Interviewer: The target is the flagellar protein FliJ: MGDRLKKIERVVEVQRQLKRLTEWKLALLRRDEAGLRNAQQQLIGQLNDGSVHHGLFVGAMSRRLSRLSSEEEALRETGKALQARIVDESMRLKRTERLAQNMARDAEAHSERVGLERIVEAGVARKDDSLA

The starting nanobody is: EVQLAESGGGLVEPGGSLRLSCAASGRTFGIHIMGWGRQAPGKQRELVATINRGGSTFYVDSVKGRFTISRDNAKNTVYLQMNSLKPEDTAVYYCNAWSYYDVDPSGDSWGQGTQVTVSS

Predicted structure:
Amino acid sequence: MGDRLKKIERVVEVQRQLKRLTEWKLALLRRDEAGLRNAQQQLIGQLNDGSVHHGLFVGAMSRRLSRLSSEEEALRETGKALQARIVDESMRLKRTERLAQNMARDAEAHSERVGLERIVEAGVARKDDSLA
Amino acid sequence: EVQLAESGGGLVEPGGSLRLSCAASGRTFGIHIMGWGRQAPGKQRELVATINRGGSTFYVDSVKGRFTISRDNAKNTVYLQMNSLKPEDTAVYYCNAWSYYDVDPSGDSWGQGTQVTVSS
């Protein structure tokens, strides 16, 4: 009984750490996604500024903008996957925490019943001695 | 897969400095972000600093201005310069390597850790 509870509590701790790492990964991805967005806005501003108007450079800048846009889209899609994973990990963690709490309550109730049975047995034994 | 080897930990007095190193070897092609996490006794592992291939950095607020992460792409090595160390910086420091497109954190690469102790 106690060994099973300790195993479940270890599972809870592992699940907590996994969720934290996934949240950390999402935060890093969101930061880099924002950086790609900023780089695109800067490049669009340069393309719209007629003072830097070179045919060959416009083509290269347009290809770079296309690459940045594709990378941002890929990070956005990965972010959706990470967010969905955090939801699943959160639900799994809550279920495991509830199981651990229920097992702890059951172990406590069992210990109380055993304690009461020993008190009753001791009381019966004293009665028998008295009658003797 | 990817192997990470940390070094540079040790014992230092408050206000002192240490420089951690982490060399990556193996299949390093898929690494987009390298960084450092730390775990103090009785606490959860936390992010400290990261750096991507382009040199963009991130720091947790508690180390901003004191820690500097840098990367040598030719050596597949990252460094963490830790200045103005405080007792609360005491932890095992873990190097990590991460791909944007690997959503399963159980597959992320972590080193074995190097102990940093800041005590008077």
């Amino acid at each position: 009984m106690g060994d099973r509870l300790k195993k479940i509590e270890r599972v809870v701790e592992v699940q907590r750490q996994l969720k934290r790492l996934t949240e950390w990964k999402l935060a890093l991805l969101r930061r880099d996604e924002a950086g790609l967005r900023n780089a695109q806005q800067q490049l669009i501003g340069q393309l719209n500024d007629g003072s830097v108007h070179h045919g060959l450079f416009v083509g290269a800048m347009s290809r770079r903008l296309s690459r940045l846009s594709s990378e941002e889209e890929a990070l956005r899609e990965t972010g959706k996957a990470l967010q969905a994973r955090i939801v699943d990990e959160s639900m799994r963690l809550k279920r495991t925490e509830r199981l651990a709490q229920n097992m702890a309550r059951d172990a406590e109730a069992h210990s109380e019943r055993v304690g009461l049975e020993r008190i009753v047995e001791a009381g019966v034994a004293r009665k028998d001695d008295s009658l003797a | 897969e990817v192997q990470l080897a940390e070094s540079g930990g040790g014992l230092v007095e408050p206000g002192g400095s240490l420089r951690l190193s982490c060399a990556a070897s193996g299949r390093t092609f898929g690494i987009h972000i390298m960084g450092w996490g730390r775990q103090a006794p009785g606490k959860q592992r936390e992010l400290v600093a990261t750096i991507n291939r382009g040199g963009s950095t991130f720091y947790v607020d508690s180390v901003k201005g004191r820690f500097t992460i840098s990367r040598d792409n030719a050596k597949n090595t990252v460094y963490l310069q830790m200045n103005s160390l405080k007792p609360e910086d005491t932890a095992v420091y873990y190097c990590n390597a991460w791909s944007y497109y690997d959503v399963d954190p159980s597959g992320d690469s972590w080193g074995q850790g190097t102990q940093v102790t800041v005590s008077s």

Designer: All structures here, and all verdicts on whether binding rises, falls or holds, are computed rather than measured.

Interviewer: Numbering each chain sequentially, the first replacement is Val103→Ser in the binder's CDR3. What happens?

Designer: It ties with the start in silico. Valine rests against target Leu82 and makes a backbone hydrogen bond to Arg85, while serine only grazes Thr78, Ala81 and Arg85. The contacts don't explain why that loss is tolerated. Valine stays.

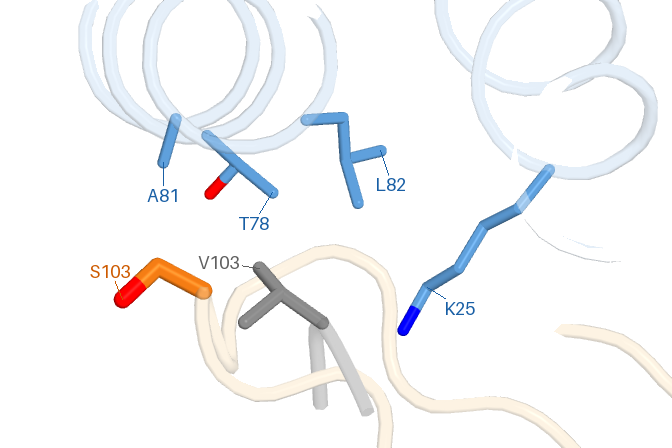
Val103→Ser near target Lys25, Thr78, Ala81 and Leu82, with the old side chain gray, the new one orange and target residues blue. Here and below, any dashes link polar atoms that lie close in one sampled model; the description keeps to bonds found in a majority of the models.

Interviewer: What about Val103→Ile together with Phe58→Gly in CDR2?

Designer: The predictions put the pair level with the start, so it is dropped. Glycine gives up most of phenylalanine's contact with target Arg31. Isoleucine keeps Leu82 and adds Ala81, but loses the bond to Arg85.

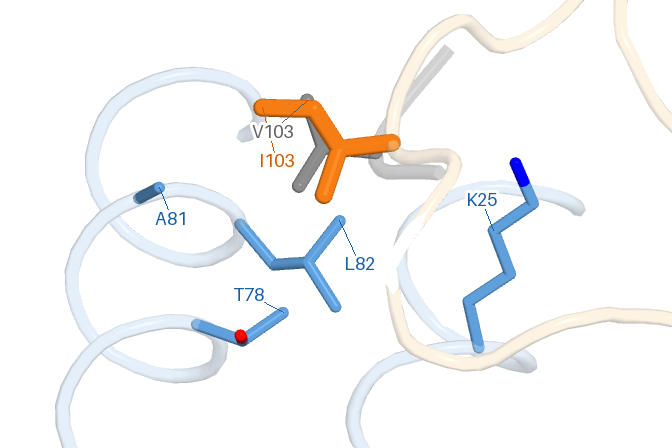
Val103→Ile near target Lys25, Thr78, Ala81 and Leu82.

Interviewer: And Ser56→Asp in CDR2 with Ser99→Phe in CDR3?

Designer: That underperforms in silico. Ser56 only brushes target Arg31, and Ser99 has no lasting partner. The variant cannot be placed reliably on the target, and neither replacement can be singled out as the cause.

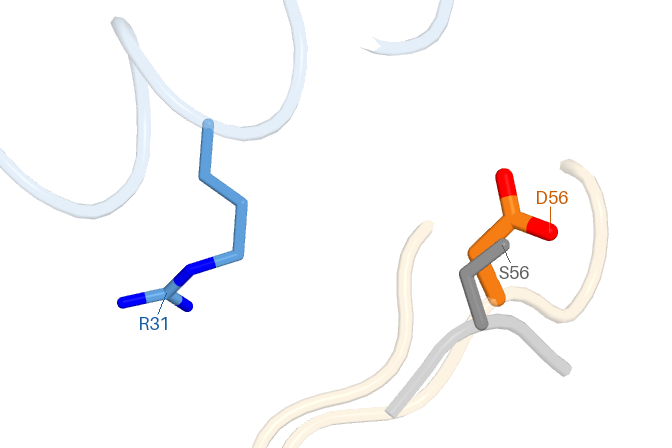
Ser56→Asp beside target Arg31.

Interviewer: How does Val103→Ile do alone?

Designer: It outperforms the start in silico and becomes the best design so far. The larger side chain covers target Ala81 as well as Leu82. That nonpolar contact probably outweighs losing the Arg85 bond and binder Trp98's contact with target Leu29. It also suggests that Gly58 cancels this gain in the earlier pair.

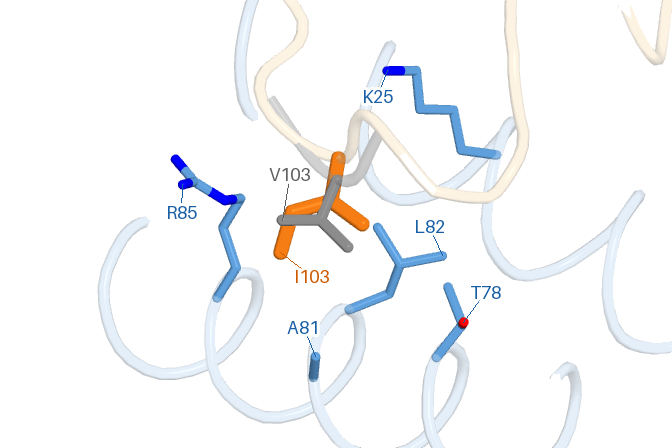
Val103→Ile among target Lys25, Thr78, Ala81, Leu82 and Arg85.

Interviewer: With Ile103 carried forward, what does Thr57→Leu in CDR2 do?

Designer: The prediction is essentially unchanged, and threonine stays. Both residues make a backbone hydrogen bond to target Arg31, which presumably depends little on the side chain.

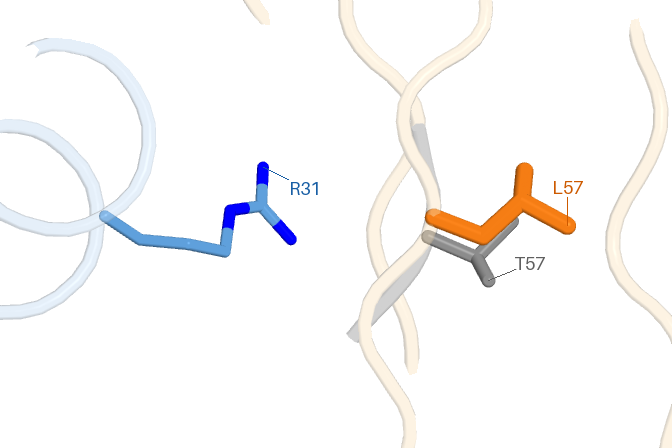
Thr57→Leu beside target Arg31.

Interviewer: The next step pairs Tyr101→Trp and Asp104→Lys in CDR3. How does it fare?

Designer: In silico, it underperforms. Tyr101 lightly touches target Ala74 and Thr78, and Asp104 skims Lys25 and Arg85. Lysine might be repelled by those positive residues, or tryptophan might fit poorly, but there is no dependable model of the complex to consult.

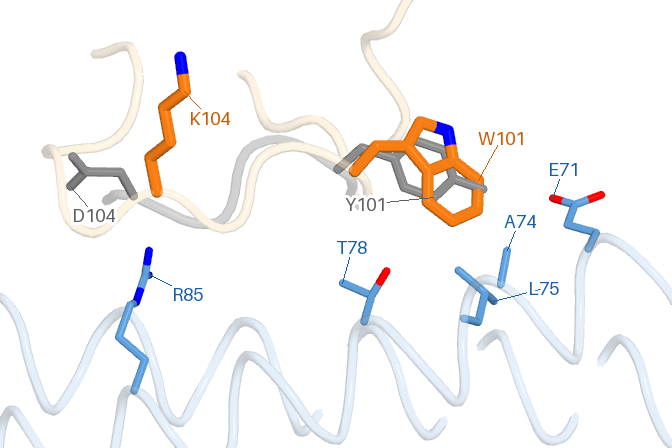
Tyr101→Trp and Asp104→Lys with target Glu71, Ala74, Leu75, Thr78 and Arg85.

Interviewer: And Asp102→Trp, in the same loop?

Designer: It underperforms the best design so far in the predictions. Aspartate makes a backbone hydrogen bond to target Lys25, whereas tryptophan finds no stable partner. Swapping a small acid for a bulky ring may alter the loop's shape.

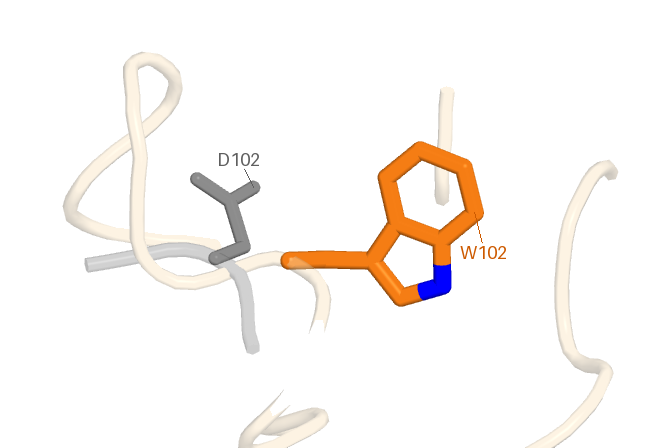
Asp102→Trp, with no target residue close enough to be drawn.

Interviewer: Back in CDR2, what comes of Phe58→Gln?

Designer: A computed tie, so phenylalanine stays. Its ring lies against target Leu28 and Arg31, while glutamine lies against Trp24 and Leu28. Binder Tyr100 gains a backbone hydrogen bond to target Thr78, but binder Asp102 and Trp110 lose their links to Lys25 and Leu21, respectively. These shifts seem to balance.

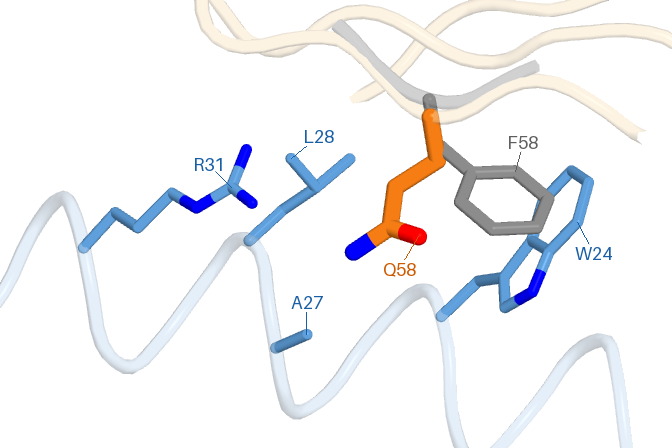
Phe58→Gln near target Trp24, Ala27, Leu28 and Arg31, with the old binder laid onto the new pose.

Interviewer: What about Tyr101→Thr in CDR3?

Designer: It performs about equally in silico and is not kept. Tyrosine's light touch on target Ala74 and Thr78 gives way to no consistent contact, so the ring appears dispensable here.

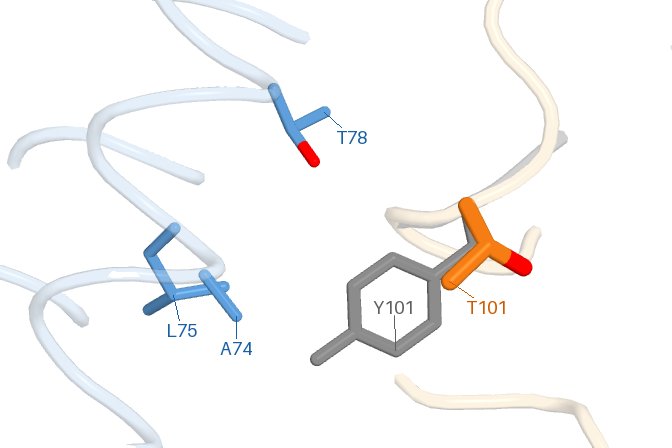
Tyr101→Thr near target Ala74, Leu75 and Thr78.

Interviewer: And Thr50→Glu in CDR2?

Designer: That underperforms by a wide margin in silico. Threonine sits against target Leu28, and the glutamate variant has no convincing bound arrangement. A longer, charged side chain is probably costly to bury against leucine.

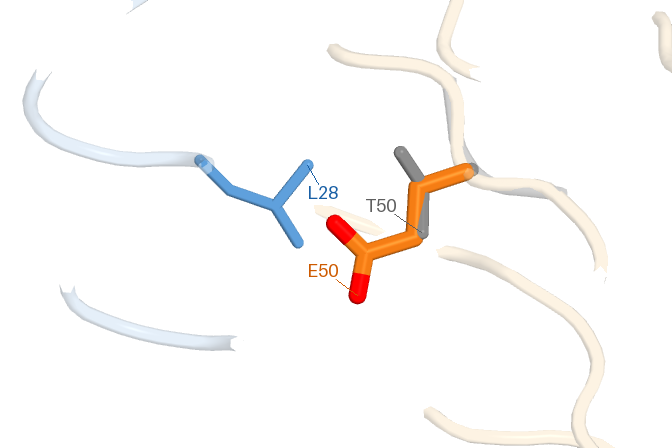
Thr50→Glu beside target Leu28, with the variant laid onto the earlier design's pose.

Interviewer: Suppose Phe58→Gln is joined by Trp98→Phe in CDR3?

Designer: The predictions show no real difference, and neither is kept. Position 58 trades target Leu28 and Arg31 for Trp24. The smaller ring at 98 keeps Lys25 but lets go of Trp24 and Leu28. Perhaps in compensation, binder Thr50 touches and hydrogen-bonds to Trp24, while binder Leu47 takes over from Trp110 at target Leu21.

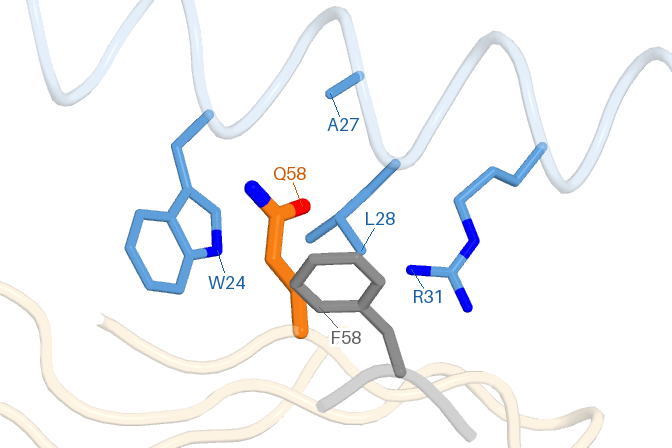
Phe58→Gln near target Trp24, Ala27, Leu28 and Arg31.

Interviewer: How does Asn52→Arg in CDR2 turn out?

Designer: It underperforms heavily in silico. Asparagine hydrogen-bonds to target Asp32, and with arginine the binder's placement becomes uncertain. Although arginine could attract that acid, the site may only have room for a short polar group.

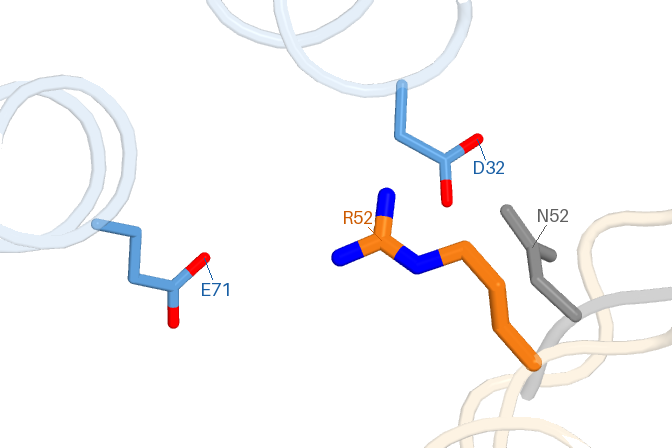
Asn52→Arg near target Asp32 and Glu71.

Interviewer: And Tyr101→Ile in CDR3?

Designer: This one underperforms computationally. Tyrosine only skims target Ala74 and Thr78, yet isoleucine leaves no trustworthy complex. Since threonine, also branched, is tolerated, the contacts offer no clear explanation.

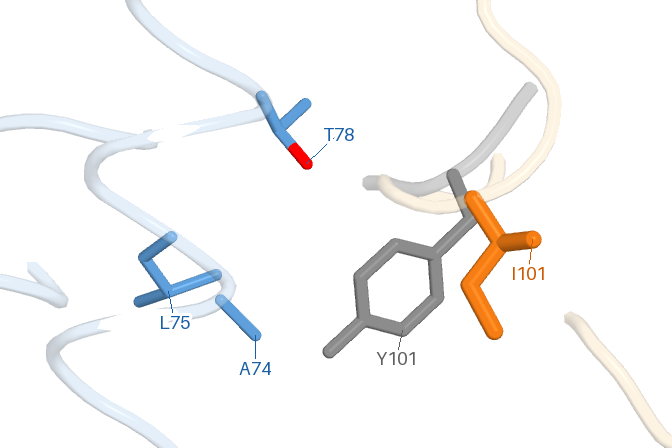
Tyr101→Ile near target Ala74, Leu75 and Thr78.

Interviewer: What does Phe58→Asp do?

Designer: In the predictions, it underperforms. Aspartate hydrogen-bonds to target Trp24 but abandons the packing against Leu28 and Arg31. Binder Leu47 gains target Leu21, while binder Trp98, Pro105 and Trp110 lose Leu28, Leu18 and Leu21, respectively. The new bond apparently cannot repay the lost nonpolar contact.

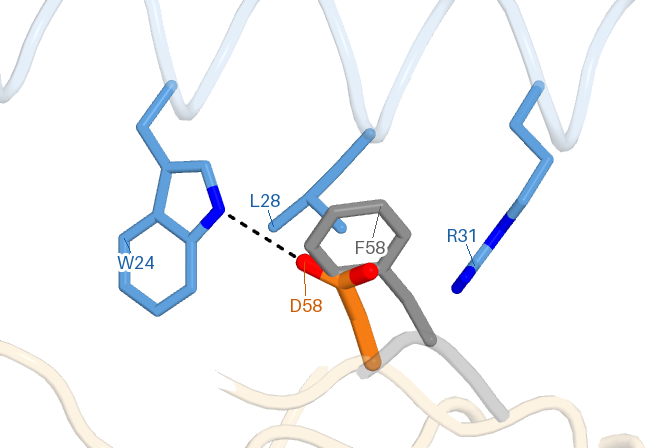
Phe58→Asp near target Trp24, Leu28 and Arg31.

Interviewer: And Phe58→Arg together with Asp104→Ser?

Designer: The pair outperforms the best design so far in silico, and both are carried forward. Position 58 shifts its packing from target Leu28 and Arg31 to Trp24 and Leu28, though Arg31's like charge remains close. Serine keeps aspartate's faint contact with Arg85 but not Lys25.

Elsewhere, binder Gln44 and Leu47 reach target Gln17 and Leu21, and binder Thr50 hydrogen-bonds to Trp24. Binder Asp102, Pro105 and Trp110 lose their links to Lys25, Leu18 and Leu21. This step alone cannot divide the credit.

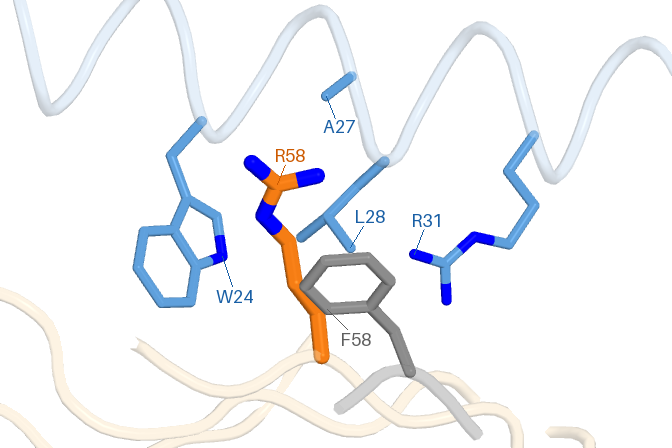
Phe58→Arg near target Trp24, Ala27, Leu28 and Arg31.

Interviewer: From that design, what about Arg58→Gln?

Designer: Glutamine underperforms arginine in silico. It still meets target Trp24 and Leu28 and adds Arg31, but binder Ser56 loses a hydrogen bond to Arg31. So arginine itself seems to contribute, at least alongside Ser104, despite the nearby positive charge.

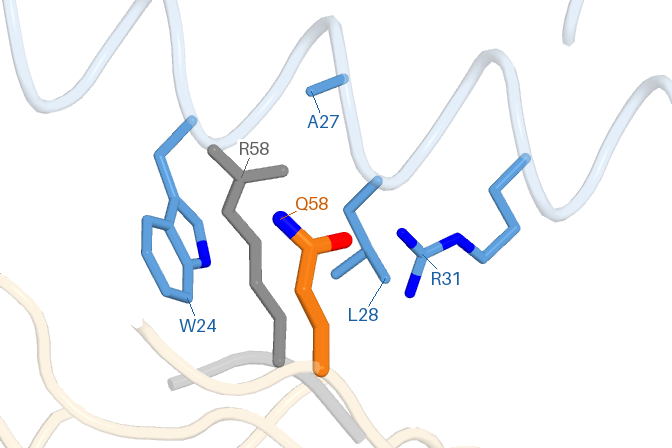
Arg58→Gln near target Trp24, Ala27, Leu28 and Arg31.

Interviewer: And Thr50→Val in CDR2?

Designer: It outperforms the best design so far in silico and is kept. Valine has a methyl in place of threonine's hydroxyl, so it loses the hydrogen bond to target Trp24 but still nestles against Trp24 and Leu28. Together with the glutamate result, that suggests a site suited to a compact nonpolar group.

Binder Ile33 also gains target Lys25, binder Gln44 moves from Gln17 to Arg10, and binder Leu47 gains a backbone hydrogen bond to Gln17. Binder Ser56 and Thr57 lose their bonds to Arg31.

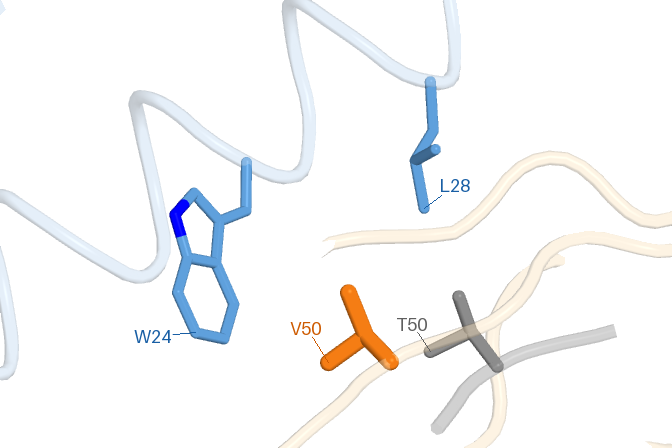
Thr50→Val beside target Trp24 and Leu28.

Interviewer: Which design is best overall?

Designer: The one with Thr50→Val, Phe58→Arg, Val103→Ile and Asp104→Ser. It far outperforms the start in silico, and its interface is confidently predicted.

Its sequence is: EVQLAESGGGLVEPGGSLRLSCAASGRTFGIHIMGWGRQAPGKQRELVAVINRGGSTRYVDSVKGRFTISRDNAKNTVYLQMNSLKPEDTAVYYCNAWSYYDISPSGDSWGQGTQVTVSS

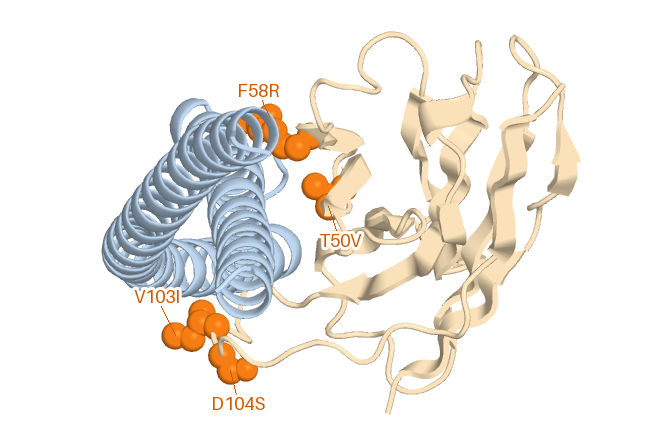
The whole final complex, with the target pale blue, the binder pale orange and side chains that differ from the start as orange spheres.

Interviewer: What does this target want from a binder?

Designer: The predictions favor covering the helical face formed by target Leu21, Trp24, Lys25 and Leu28, using binder Ile33, Leu47, Trp98, a compact nonpolar valine at 50 and a long arginine at 58. Beside that patch, binder Asn52 and Tyr100 hydrogen-bond to target Asp32. At binder 103, isoleucine against target Leu82 is preferred to valine or serine. Ile33, Leu47 and Tyr100 are never varied, so their roles rest on modelled contacts alone.

In the binder, the predictions weigh most heavily against glutamate at 50 and arginine at 52. They also disfavor aspartate at 58, isoleucine at 101 and tryptophan at 102, as well as the pairs Asp56 with Phe99 and Trp101 with Lys104. Overall, they favor modest nonpolar gains, a short polar partner for target Asp32, and keeping acids away from target Trp24 and Leu28.